# Shaping a nanobody against a Zunongwangia DUF7793 protein

A lone tyrosine stands out among the leucines, aspartates and histidines of this binding site. It sits in a helix of our target, a DUF7793 domain-containing protein from Zunongwangia, and the binder is a 122-residue nanobody. Every structure and outcome here is a model prediction, so experiments could tell a different story.

Target sequence: MSIRDGILYITYKPIPELDLRAAKKIVAGRLIFQRHQSYPILCRIQHLKNISDQALDHFATKGSLMTSAVAILTNNDYDQSLALLFRDVHHPQVPVKLFKSELNALAFLQDYK

Starting nanobody: QVQLQESGGGSVQPGGSLTLSCAASGYILAYFREGWFRQAPGKENEGVAAIRKRSRKPTYADSVKGRFTISRDNAKDTVYLRMNSLKPEDTAIYYCASFWFYTKTKKMLLYWGQGTQVTVSS

Modelled complex:
């Protein structure tokens, strides 16, 4: 995780199984890192293998805390399709858009700084 | 290798009903989730409904909640989308997708059906 130019950068590396316990730790760690500051988030996904529905719901609800918008950056059909399900059927509480280009993702996030 | 075969699309009037099915064939050893997606002309692809084999807890897009029902027959490896109270804005090509993770090989696989047209017009 890093913050550059008012944007929080997160990369999700391959995890064999991303359950609710893991999702809670990830969100809690992000909130501590942010120190009560809200940011737009650039979220790079690198092969989210097996993610549970409870984990997706947690990211959509508690994972929306201290965020103004989320850009999800993917480079393969598996991750893109999973991100569509997150956006469309797990109901994140902030604007979420999918991108293949980091430049386009950053342009979107500029409006939410 | 897994194959997905869709059926049940067609044309109906507003207020009508259709049931889509997506049958999976092939050797299955991994955890999986199934989803229905749709793409209307000139619009981006969107998620419609999803279900995991284990939990059987369905999720739905807001635009279809209360009208569509996703279900799964684990014995037949078939997922269904029952669509009631259809509206013209539901007109789209509907695709089923199956998400696989093979723990032994750590492979991630995504399988798509060919798509089935649903048309709702008066």
């Amino acid at each position: 995780m890093s913050i550059r130019d008012g944007i929080l950068y997160i990369t999700y590396k391959p995890i064999p199984e991303l359950d609710l316990r893991a999702a809670k730790k990830i969100v809690a760690g992000r909130l501590i890192f942010q120190r009560h500051q809200s940011y737009p988030i650039l979220c790079r996904i690198q092969h989210l293998k097996n993610i549970s529905d409870q984990a997706l719901d947690h990211f959509a609800t508690k994972g929306s805390l201290m965020t103004s918008a989320v850009a999800i950056l993917t480079n393969n059909d598996y991750d893109q399709s999973l991100a569509l399900l997150f956006r469309d059927v797990h109901h994140p509480q902030v604007p979420v858009k999918l991108f293949k280009s980091e430049l386009n993702a950053l342009a979107f996030l500029q409006d939410y700084k | 290798q897994v194959q997905l075969q869709e059926s049940g699309g067609g044309s109906v009037q507003p207020g009508g009903s259709l049931t889509l099915s997506c049958a999976a064939s092939g050797y299955i050893l991994a955890y999986f989730r199934e989803g229905w997606f749709r793409q209307a002309p000139g619009k981006e692809n969107e998620g419609v409904a999803a279900i995991r084999k284990r939990s059987r807890k369905p999720t739905y897009a807001d635009s279809v909640k209360g009208r569509f029902t996703i279900s799964r027959d684990n014995a037949k490896d078939t997922v269904y989308l029952r669509m009631n109270s259809l509206k013209p804005e539901d007109t789209a090509i509907y695709y089923c997708a199956s998400f696989w993770f093979y723990t032994k090989t750590k492979k991630m696989l995504l399988y798509w059906g060919q798509g089935t047209q649903v048309t709702v017009s008066s």

That tyrosine is target Tyr78, and nearby Leu82, Leu84 and Leu85 offer a greasy surface. A more polar stretch runs from target His47 to Asp57. Numbering is sequential along each chain, with no antibody scheme, and residues belong to the binder unless marked as the target's. Each candidate is built on and compared with the template, the best design so far.

1. Keep, cut or indifferent: what is the call on p.Phe99His/p.Phe101Lys? In CDR3, Phe99 lies against target Tyr78, Ser81, Leu82 and Leu85, and Phe101 against target Lys49 and Asn50. Result: cut; predicted binding worsens. His99 hydrogen-bonds to target Ser81 but loses Leu85, while Lys101 trades its packing for a salt bridge to target Glu17. The polar gains probably fail to repay the lost nonpolar contact.

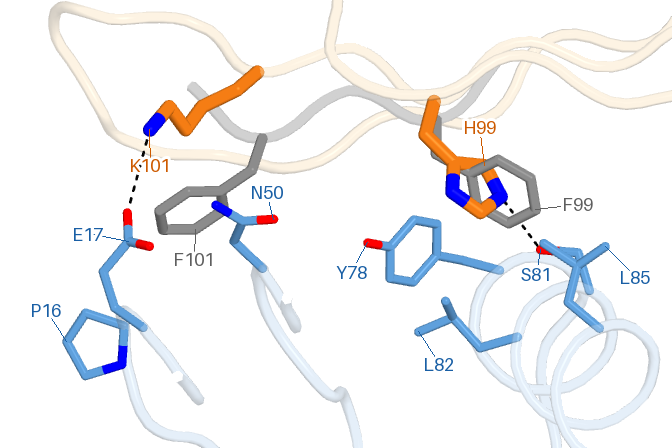
p.Phe99His/p.Phe101Lys near target Glu17, Tyr78, Ser81 and Leu85, with old side chains gray, new ones orange and target residues blue. Only one of the repeated predictions is pictured each time, with dashes for its possible hydrogen bonds; the text counts only contacts that most of the models share.

2. Does p.Tyr31Thr/p.Phe99Gly/p.Leu110Val compromise binding? Tyr31 in CDR1 grazes target Asn50, Phe99 covers the target's leucine-rich helix, and Leu110 in CDR3 meets target Asp77 and Tyr78. Result: yes, severely, in the prediction. No reliable pose emerges. Stripping away the Phe99 ring is the likeliest cause, though it is not tested alone.

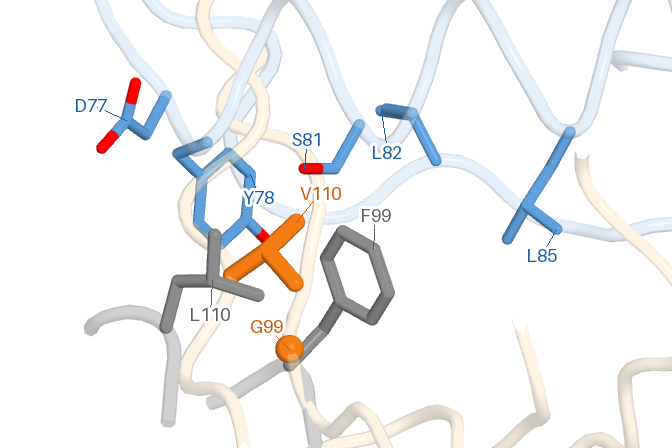
p.Phe99Gly/p.Leu110Val overlaid on the template's pose, near target Asp77, Tyr78, Leu82 and Leu85.

3. Would you expect p.Arg33Met/p.Leu110Val to help engagement? Arg33 in CDR1 hydrogen-bonds to the backbone of target Ile51 and forms a salt bridge with target Asp53; Leu110 touches target Asp77 and Tyr78. Result: no, predicted engagement is about the same, and the template stays. Met33 rests on target Leu85, and Val110 keeps the leucine's partners. Arg52 takes up a salt bridge to target Asp53, which may compensate.

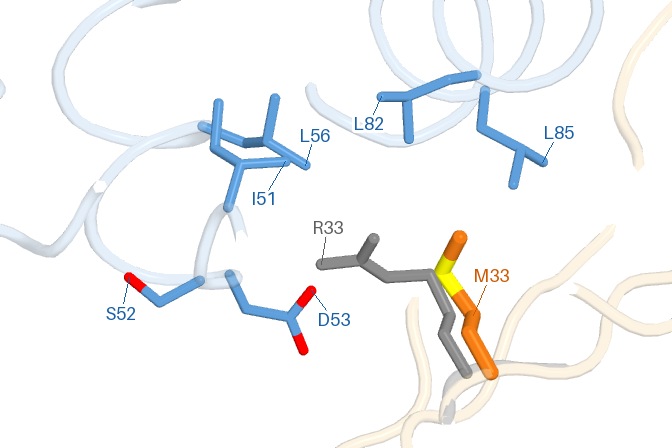
p.Arg33Met beside target Ile51, Asp53 and Leu85.

4. Can you order p.Thr59Gly/p.Phe101Tyr without worrying about losing binding? Thr59 in CDR2 leans on target Val89, and Phe101 on target Lys49 and Asn50. Result: yes, binding is predicted to hold steady, so the template is unchanged. Gly59 hardly reaches target Val89, and Tyr101 keeps only target Lys49. The weakened contacts seem to matter little.

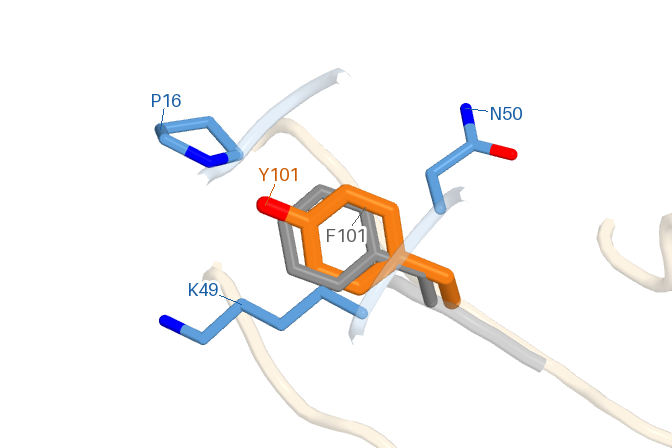
p.Phe101Tyr beside target Pro16, Lys49 and Asn50.

5. Does p.Trp100Met/p.Leu109His weaken or strengthen the association? Both original CDR3 residues only brush target Tyr78. Result: it strengthens the predicted association, and both replacements enter the template. Met100 has no consistent target contact, and His109 remains marginal to target Tyr78. The contacts do not explain the gain.

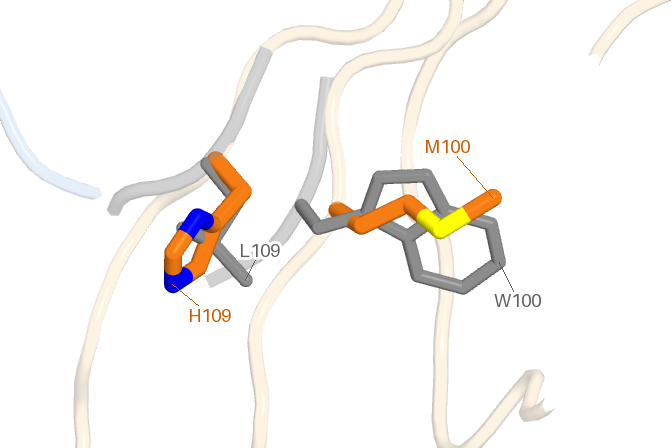
p.Trp100Met/p.Leu109His, with no target residue close enough to draw.

6. Should we keep, cut or shrug at p.Phe32Leu/p.Phe99Leu? Phe32 in CDR1 sits against target Asn50 and Tyr78, while Phe99 spans target Tyr78, Ser81, Leu82 and Leu85. Result: cut; predicted binding falls sharply. Leu32 makes no lasting contact, and Leu99 reaches only target Tyr78 and Leu82. Greasiness alone seems insufficient, and a broad, flat ring may be needed at one or both positions.

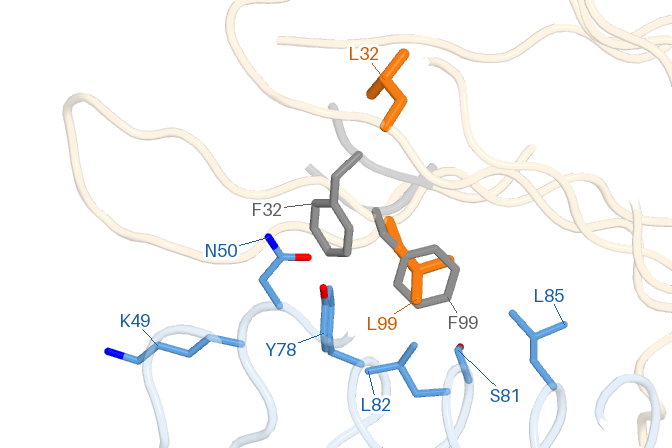
p.Phe32Leu/p.Phe99Leu near target Asn50, Tyr78, Leu82 and Leu85.

7. Does p.Arg33Met/p.His109Val cost binding relative to the template? Arg33 holds target Ile51 and Asp53 and now also touches target Leu82; His109 skims target Tyr78. Result: yes, the predicted loss is large. The model cannot place this binder with confidence. Met33 is tolerated in candidate 3, so either Val109 or the different surrounding sequence could account for the contrast.

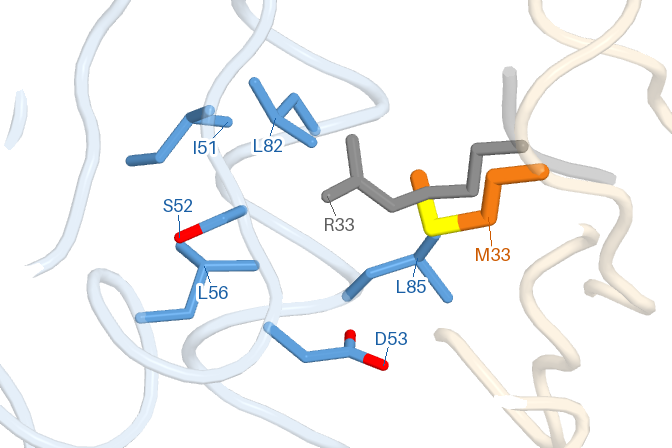
p.Arg33Met near target Ile51, Asp53, Leu82 and Leu85.

8. Is p.Arg33Ser/p.Arg52His/p.Ser55Phe likely to help the binder engage? Arg33 pairs with target Asp53. In CDR2, Arg52 hydrogen-bonds to target Asn50 and the Ile51 backbone and lies along target Asp53, which Ser55 just reaches. Result: no, it is predicted to hinder engagement badly, leaving no trustworthy pose. Removing both arginines plausibly leaves the target's aspartate and backbone without partners, though the bulk of Phe55 could also interfere.

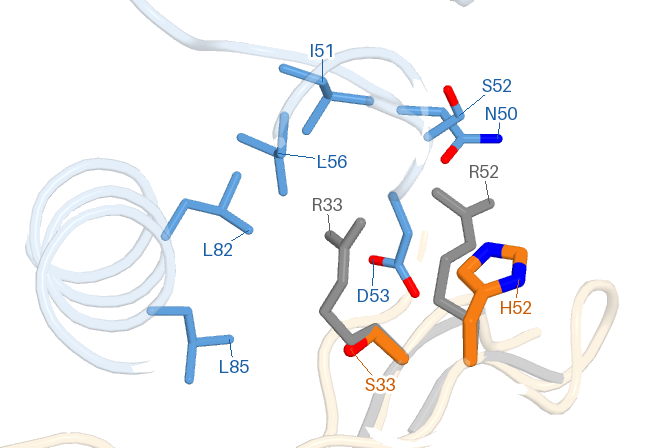
p.Arg33Ser/p.Arg52His overlaid on the template's pose, near target Asn50, Ile51 and Asp53.

9. Is p.His109Val/p.Leu110Val safe to order? His109 is at the fringe of target Tyr78, and Leu110 presses on target Asp77 and Tyr78. Result: yes, computed binding is roughly level, and the template stays. Val109 remains peripheral, while Val110 keeps the old contacts and adds target Ser81. Val109 alone therefore looks an unlikely explanation for candidate 7.

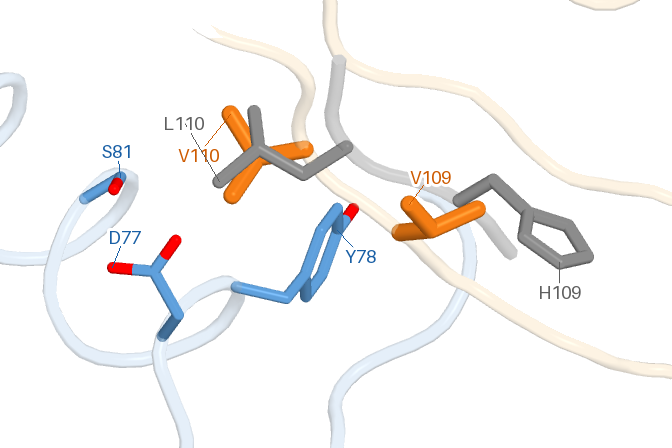
p.His109Val/p.Leu110Val near target Asp77, Tyr78 and Ser81.

10. Will p.Phe32Leu/p.Arg33Trp/p.Ser55Arg loosen or tighten the association? Phe32 contacts target Asn50 and Tyr78, Arg33 contacts target Ile51, Asp53 and Leu82, and Ser55 is just within reach of target Asp53. Result: it greatly weakens the predicted association. With no dependable pose, the cause is uncertain. Leu32 recurs from candidate 6, and tryptophan may be too bulky for position 33.

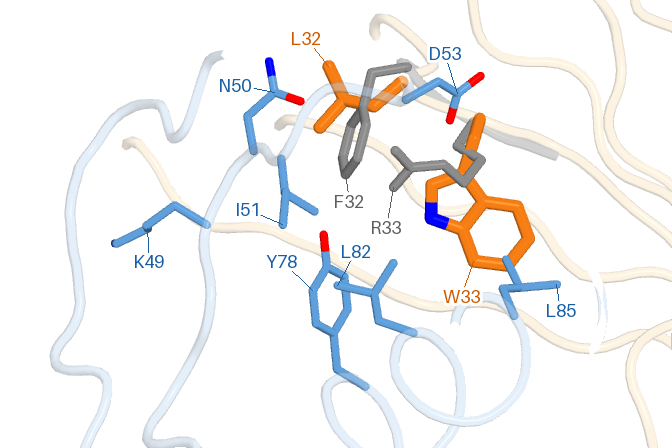
p.Phe32Leu/p.Arg33Trp overlaid on the template's pose, near target Asn50, Asp53, Tyr78 and Leu82.

11. What is your call on p.Arg33Asn/p.Arg52Tyr/p.Thr59Trp: keep, cut or indifferent? Both arginines engage target Asp53 and the Ile51 backbone, and Thr59 touches target Val89. Result: cut; predicted binding is far worse. The model again settles on no convincing complex. As in candidate 8, both arginines go at once, although crowding by Trp59 is another possible cause.

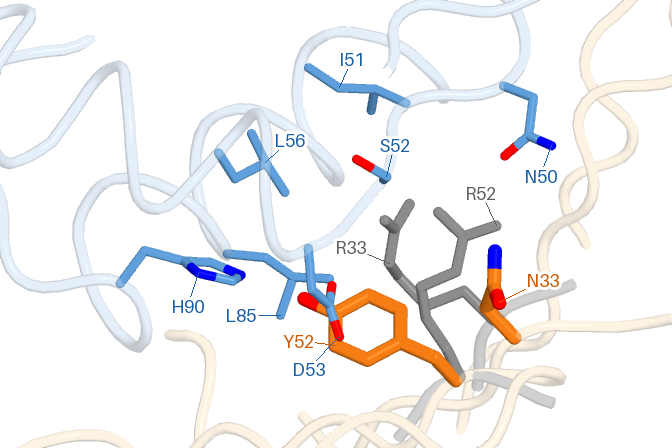
p.Arg33Asn/p.Arg52Tyr overlaid on the template's pose, near target Asn50, Ile51, Asp53 and His90.

12. Does p.Arg52Tyr/p.Phe101Ile/p.Leu110Val compromise binding? Arg52 engages target Asn50, Ile51 and Asp53, Phe101 by now has no stable contact, and Leu110 meets target Asp77 and Tyr78. Result: no, it is a predicted improvement, and all three replacements carry forward. Tyr52 keeps a hydrogen bond to target Asn50 and lays its ring on target Ser52 and Asp53. Ile101 stays clear of the target, and Val110 preserves the old contacts. The ring may help, this time with Arg33 retained, but its share is not isolated.

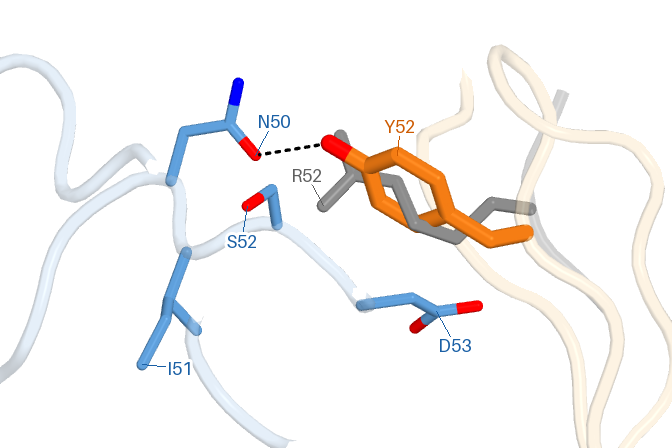
p.Arg52Tyr beside target Asn50, Ile51, Ser52 and Asp53.

13. Would you expect p.Phe32Val/p.Tyr52Leu to aid engagement? Phe32 rests on target Asn50, while Tyr52 hydrogen-bonds to that residue and covers target Ser52 and Asp53. Result: no, modelled engagement suffers. Val32 loses steady contact, and Leu52 retains only target Asp53. These smaller aliphatic side chains probably cover the polar stretch less well, and neither can hydrogen-bond.

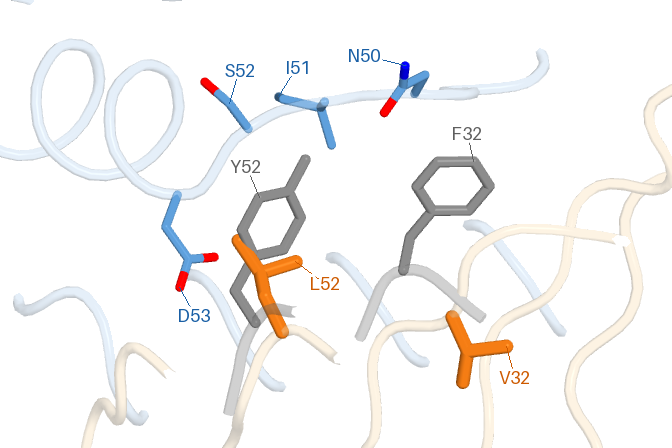
p.Phe32Val/p.Tyr52Leu near target Asn50, Ser52 and Asp53.

14. Could you order p.Ala50Phe/p.Met108Gln without fear of losing binding? Ala50 in CDR2 touches target Leu85, and Met108 in CDR3 lies against target Lys49, Asn50 and Tyr78. Result: no, predicted binding drops. Yet Phe50 adds target Val89, and Gln108 hydrogen-bonds to target Asn50, Tyr78 and the Lys49 backbone. Framework Phe37 loses target Leu85, so the new ring may crowd its neighbor; burying a polar glutamine could also carry a cost.

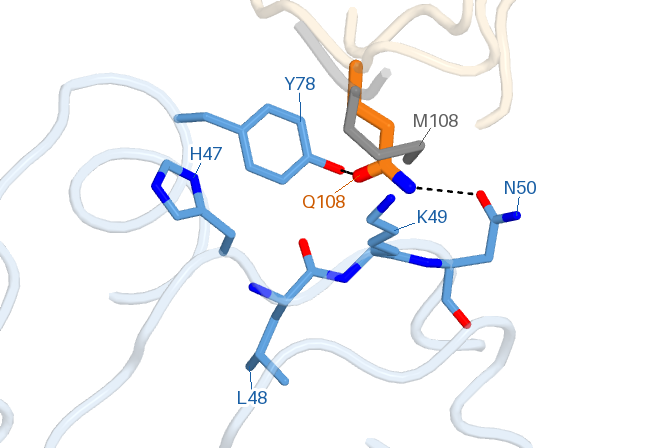
p.Met108Gln among target Lys49, Asn50 and Tyr78.

15. Does p.Tyr52Lys/p.Thr59Met/p.Met108Val strengthen or weaken the association? Tyr52 engages target Asn50, Ser52 and Asp53, Thr59 meets target Val89, and Met108 touches target Lys49, Asn50 and Tyr78. Result: it weakens the computed association by a wide margin. Lys52 only grazes target Ser52 and Asp53, Met59 adds target His90, and Val108 loses target Asn50. The missing ring is a plausible cause, and a positive charge near the aspartate does not appear to make up for it.

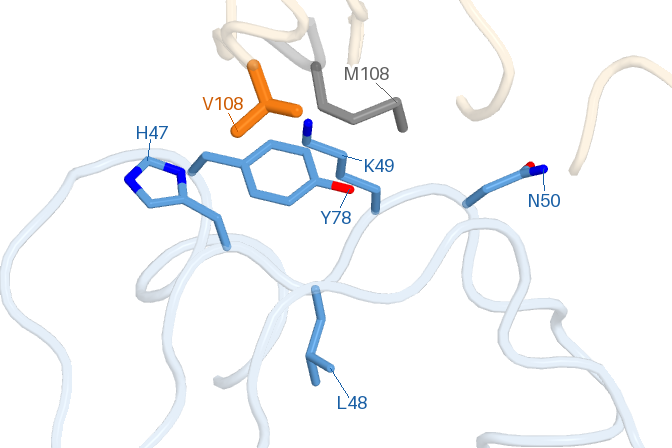
p.Met108Val near target Lys49, Asn50 and Tyr78.

16. Keep, cut or indifferent on p.Phe32Tyr/p.Met108Gly? Phe32 touches target Asn50, and Met108 lies on target Lys49, Asn50 and Tyr78. Result: keep; predicted binding improves, and both join the template. Tyr32 retains target Asn50 and both packs against and hydrogen-bonds to target Tyr78, which Gly108 scarcely touches. Elsewhere, Arg54 forms a salt bridge to target Glu17, and the Lys106 backbone bonds to target Lys49. The added hydroxyl may help, and glycine may give CDR3 room to settle.

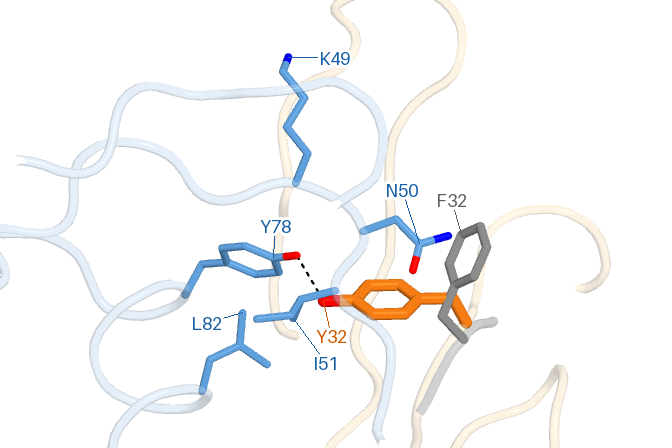
p.Phe32Tyr near target Asn50, Ile51 and Tyr78.

17. Is binding compromised by p.Tyr52Arg/p.Ser55Val? Tyr52 now lies over target Ser52 and Asp53, with Ser55 at the edge of the latter. Result: yes, the prediction is worse. Arg52 regains its hydrogen bonds to target Asn50 and the Ile51 backbone, while Val55 has no persistent contact. Salt bridges from Arg54 to target Glu17 and from Lys57 to target Asp57 disappear, suggesting that a less favorable CDR2 arrangement outweighs the restored bonds.

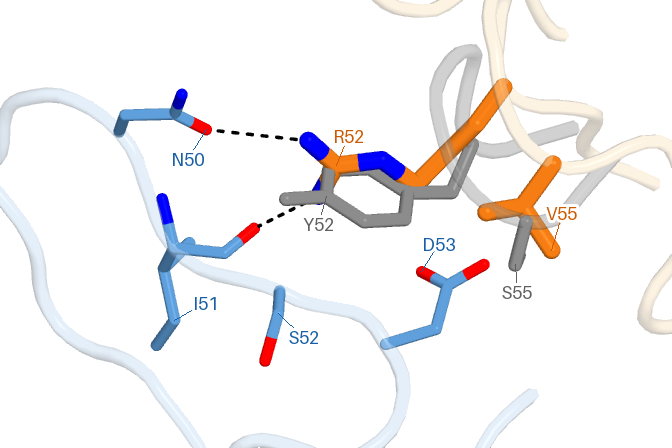
p.Tyr52Arg/p.Ser55Val near target Asn50, Ile51, Ser52 and Asp53.

18. Should p.Arg33Leu/p.Lys57Arg help the binder engage? Arg33 bonds to the backbone of target Ile51 and touches target Leu82, but no longer pairs with target Asp53. Lys57 in CDR2 forms a salt bridge with target Asp57. Result: yes, predicted engagement improves, and both are adopted. Leu33 settles on target Leu85, Arg57 bridges target Asp53 and Asp57, and Tyr52 gains target Leu56 and His90. The pair seems to divide the work well, putting hydrocarbon against leucine and charge against the aspartates.

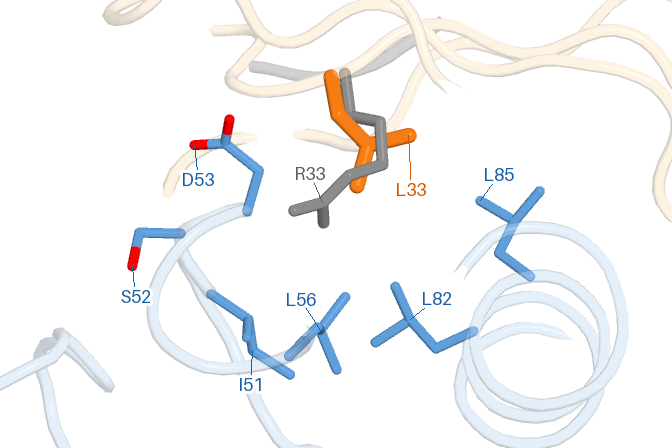
p.Arg33Leu near target Ile51, Leu82 and Leu85.

Candidate 18 is the best design overall, with a confidently modelled interface and predicted binding far better than at the start. It carries p.Phe32Tyr/p.Arg33Leu/p.Arg52Tyr/p.Lys57Arg/p.Trp100Met/p.Phe101Ile/p.Met108Gly/p.Leu109His/p.Leu110Val.

Final nanobody: QVQLQESGGGSVQPGGSLTLSCAASGYILAYYLEGWFRQAPGKENEGVAAIYKRSRRPTYADSVKGRFTISRDNAKDTVYLRMNSLKPEDTAIYYCASFMIYTKTKKGHVYWGQGTQVTVSS

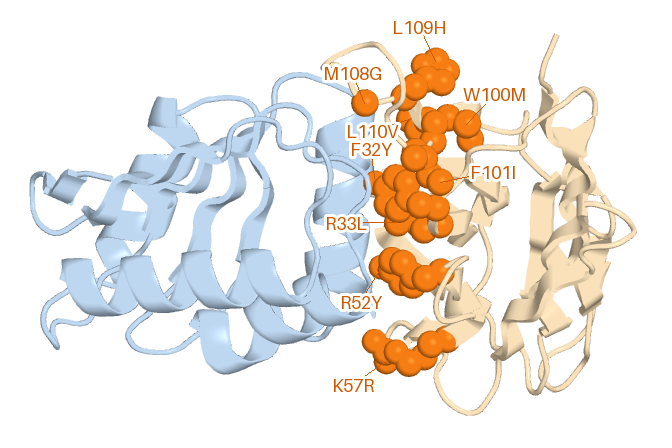
The final complex, with the target pale blue, the binder pale orange and side chains that differ from the start shown as orange spheres.

So what does this target want? Replacements always come in groups, so each preference is an inference. The predictions favor a nonpolar center, with Phe99 spanning target Tyr78, Ser81, Leu82 and Leu85, and with Leu33, Phe37 and a small Ala50 gathered around target Leu85. Leucine or valine serves at 110, against target Asp77 and Tyr78.

Along the polar stretch, they favor rings that can also hydrogen-bond: Tyr32 for target Asn50 and Tyr78, and Tyr52 for target Ser52, Asp53, Leu56 and His90. Arg57 supplies the positive charge for target Asp53 and Asp57, and Ser55 adds a hydrogen bond to the former. Glycine at 108 accompanies CDR3 backbone bonds to target His47 and Lys49. Framework Gly47, Tyr60 and Asp62, never varied, hydrogen-bond to target Asp88 or His91.

The predictions argue against losing the ring at 32 or 99, or swapping Tyr52 for leucine, lysine or arginine. They also caution against bulk at 50, and against removing both original arginines without another partner for target Asp53. Above all, they favor side chains that fit together over extra contacts for their own sake.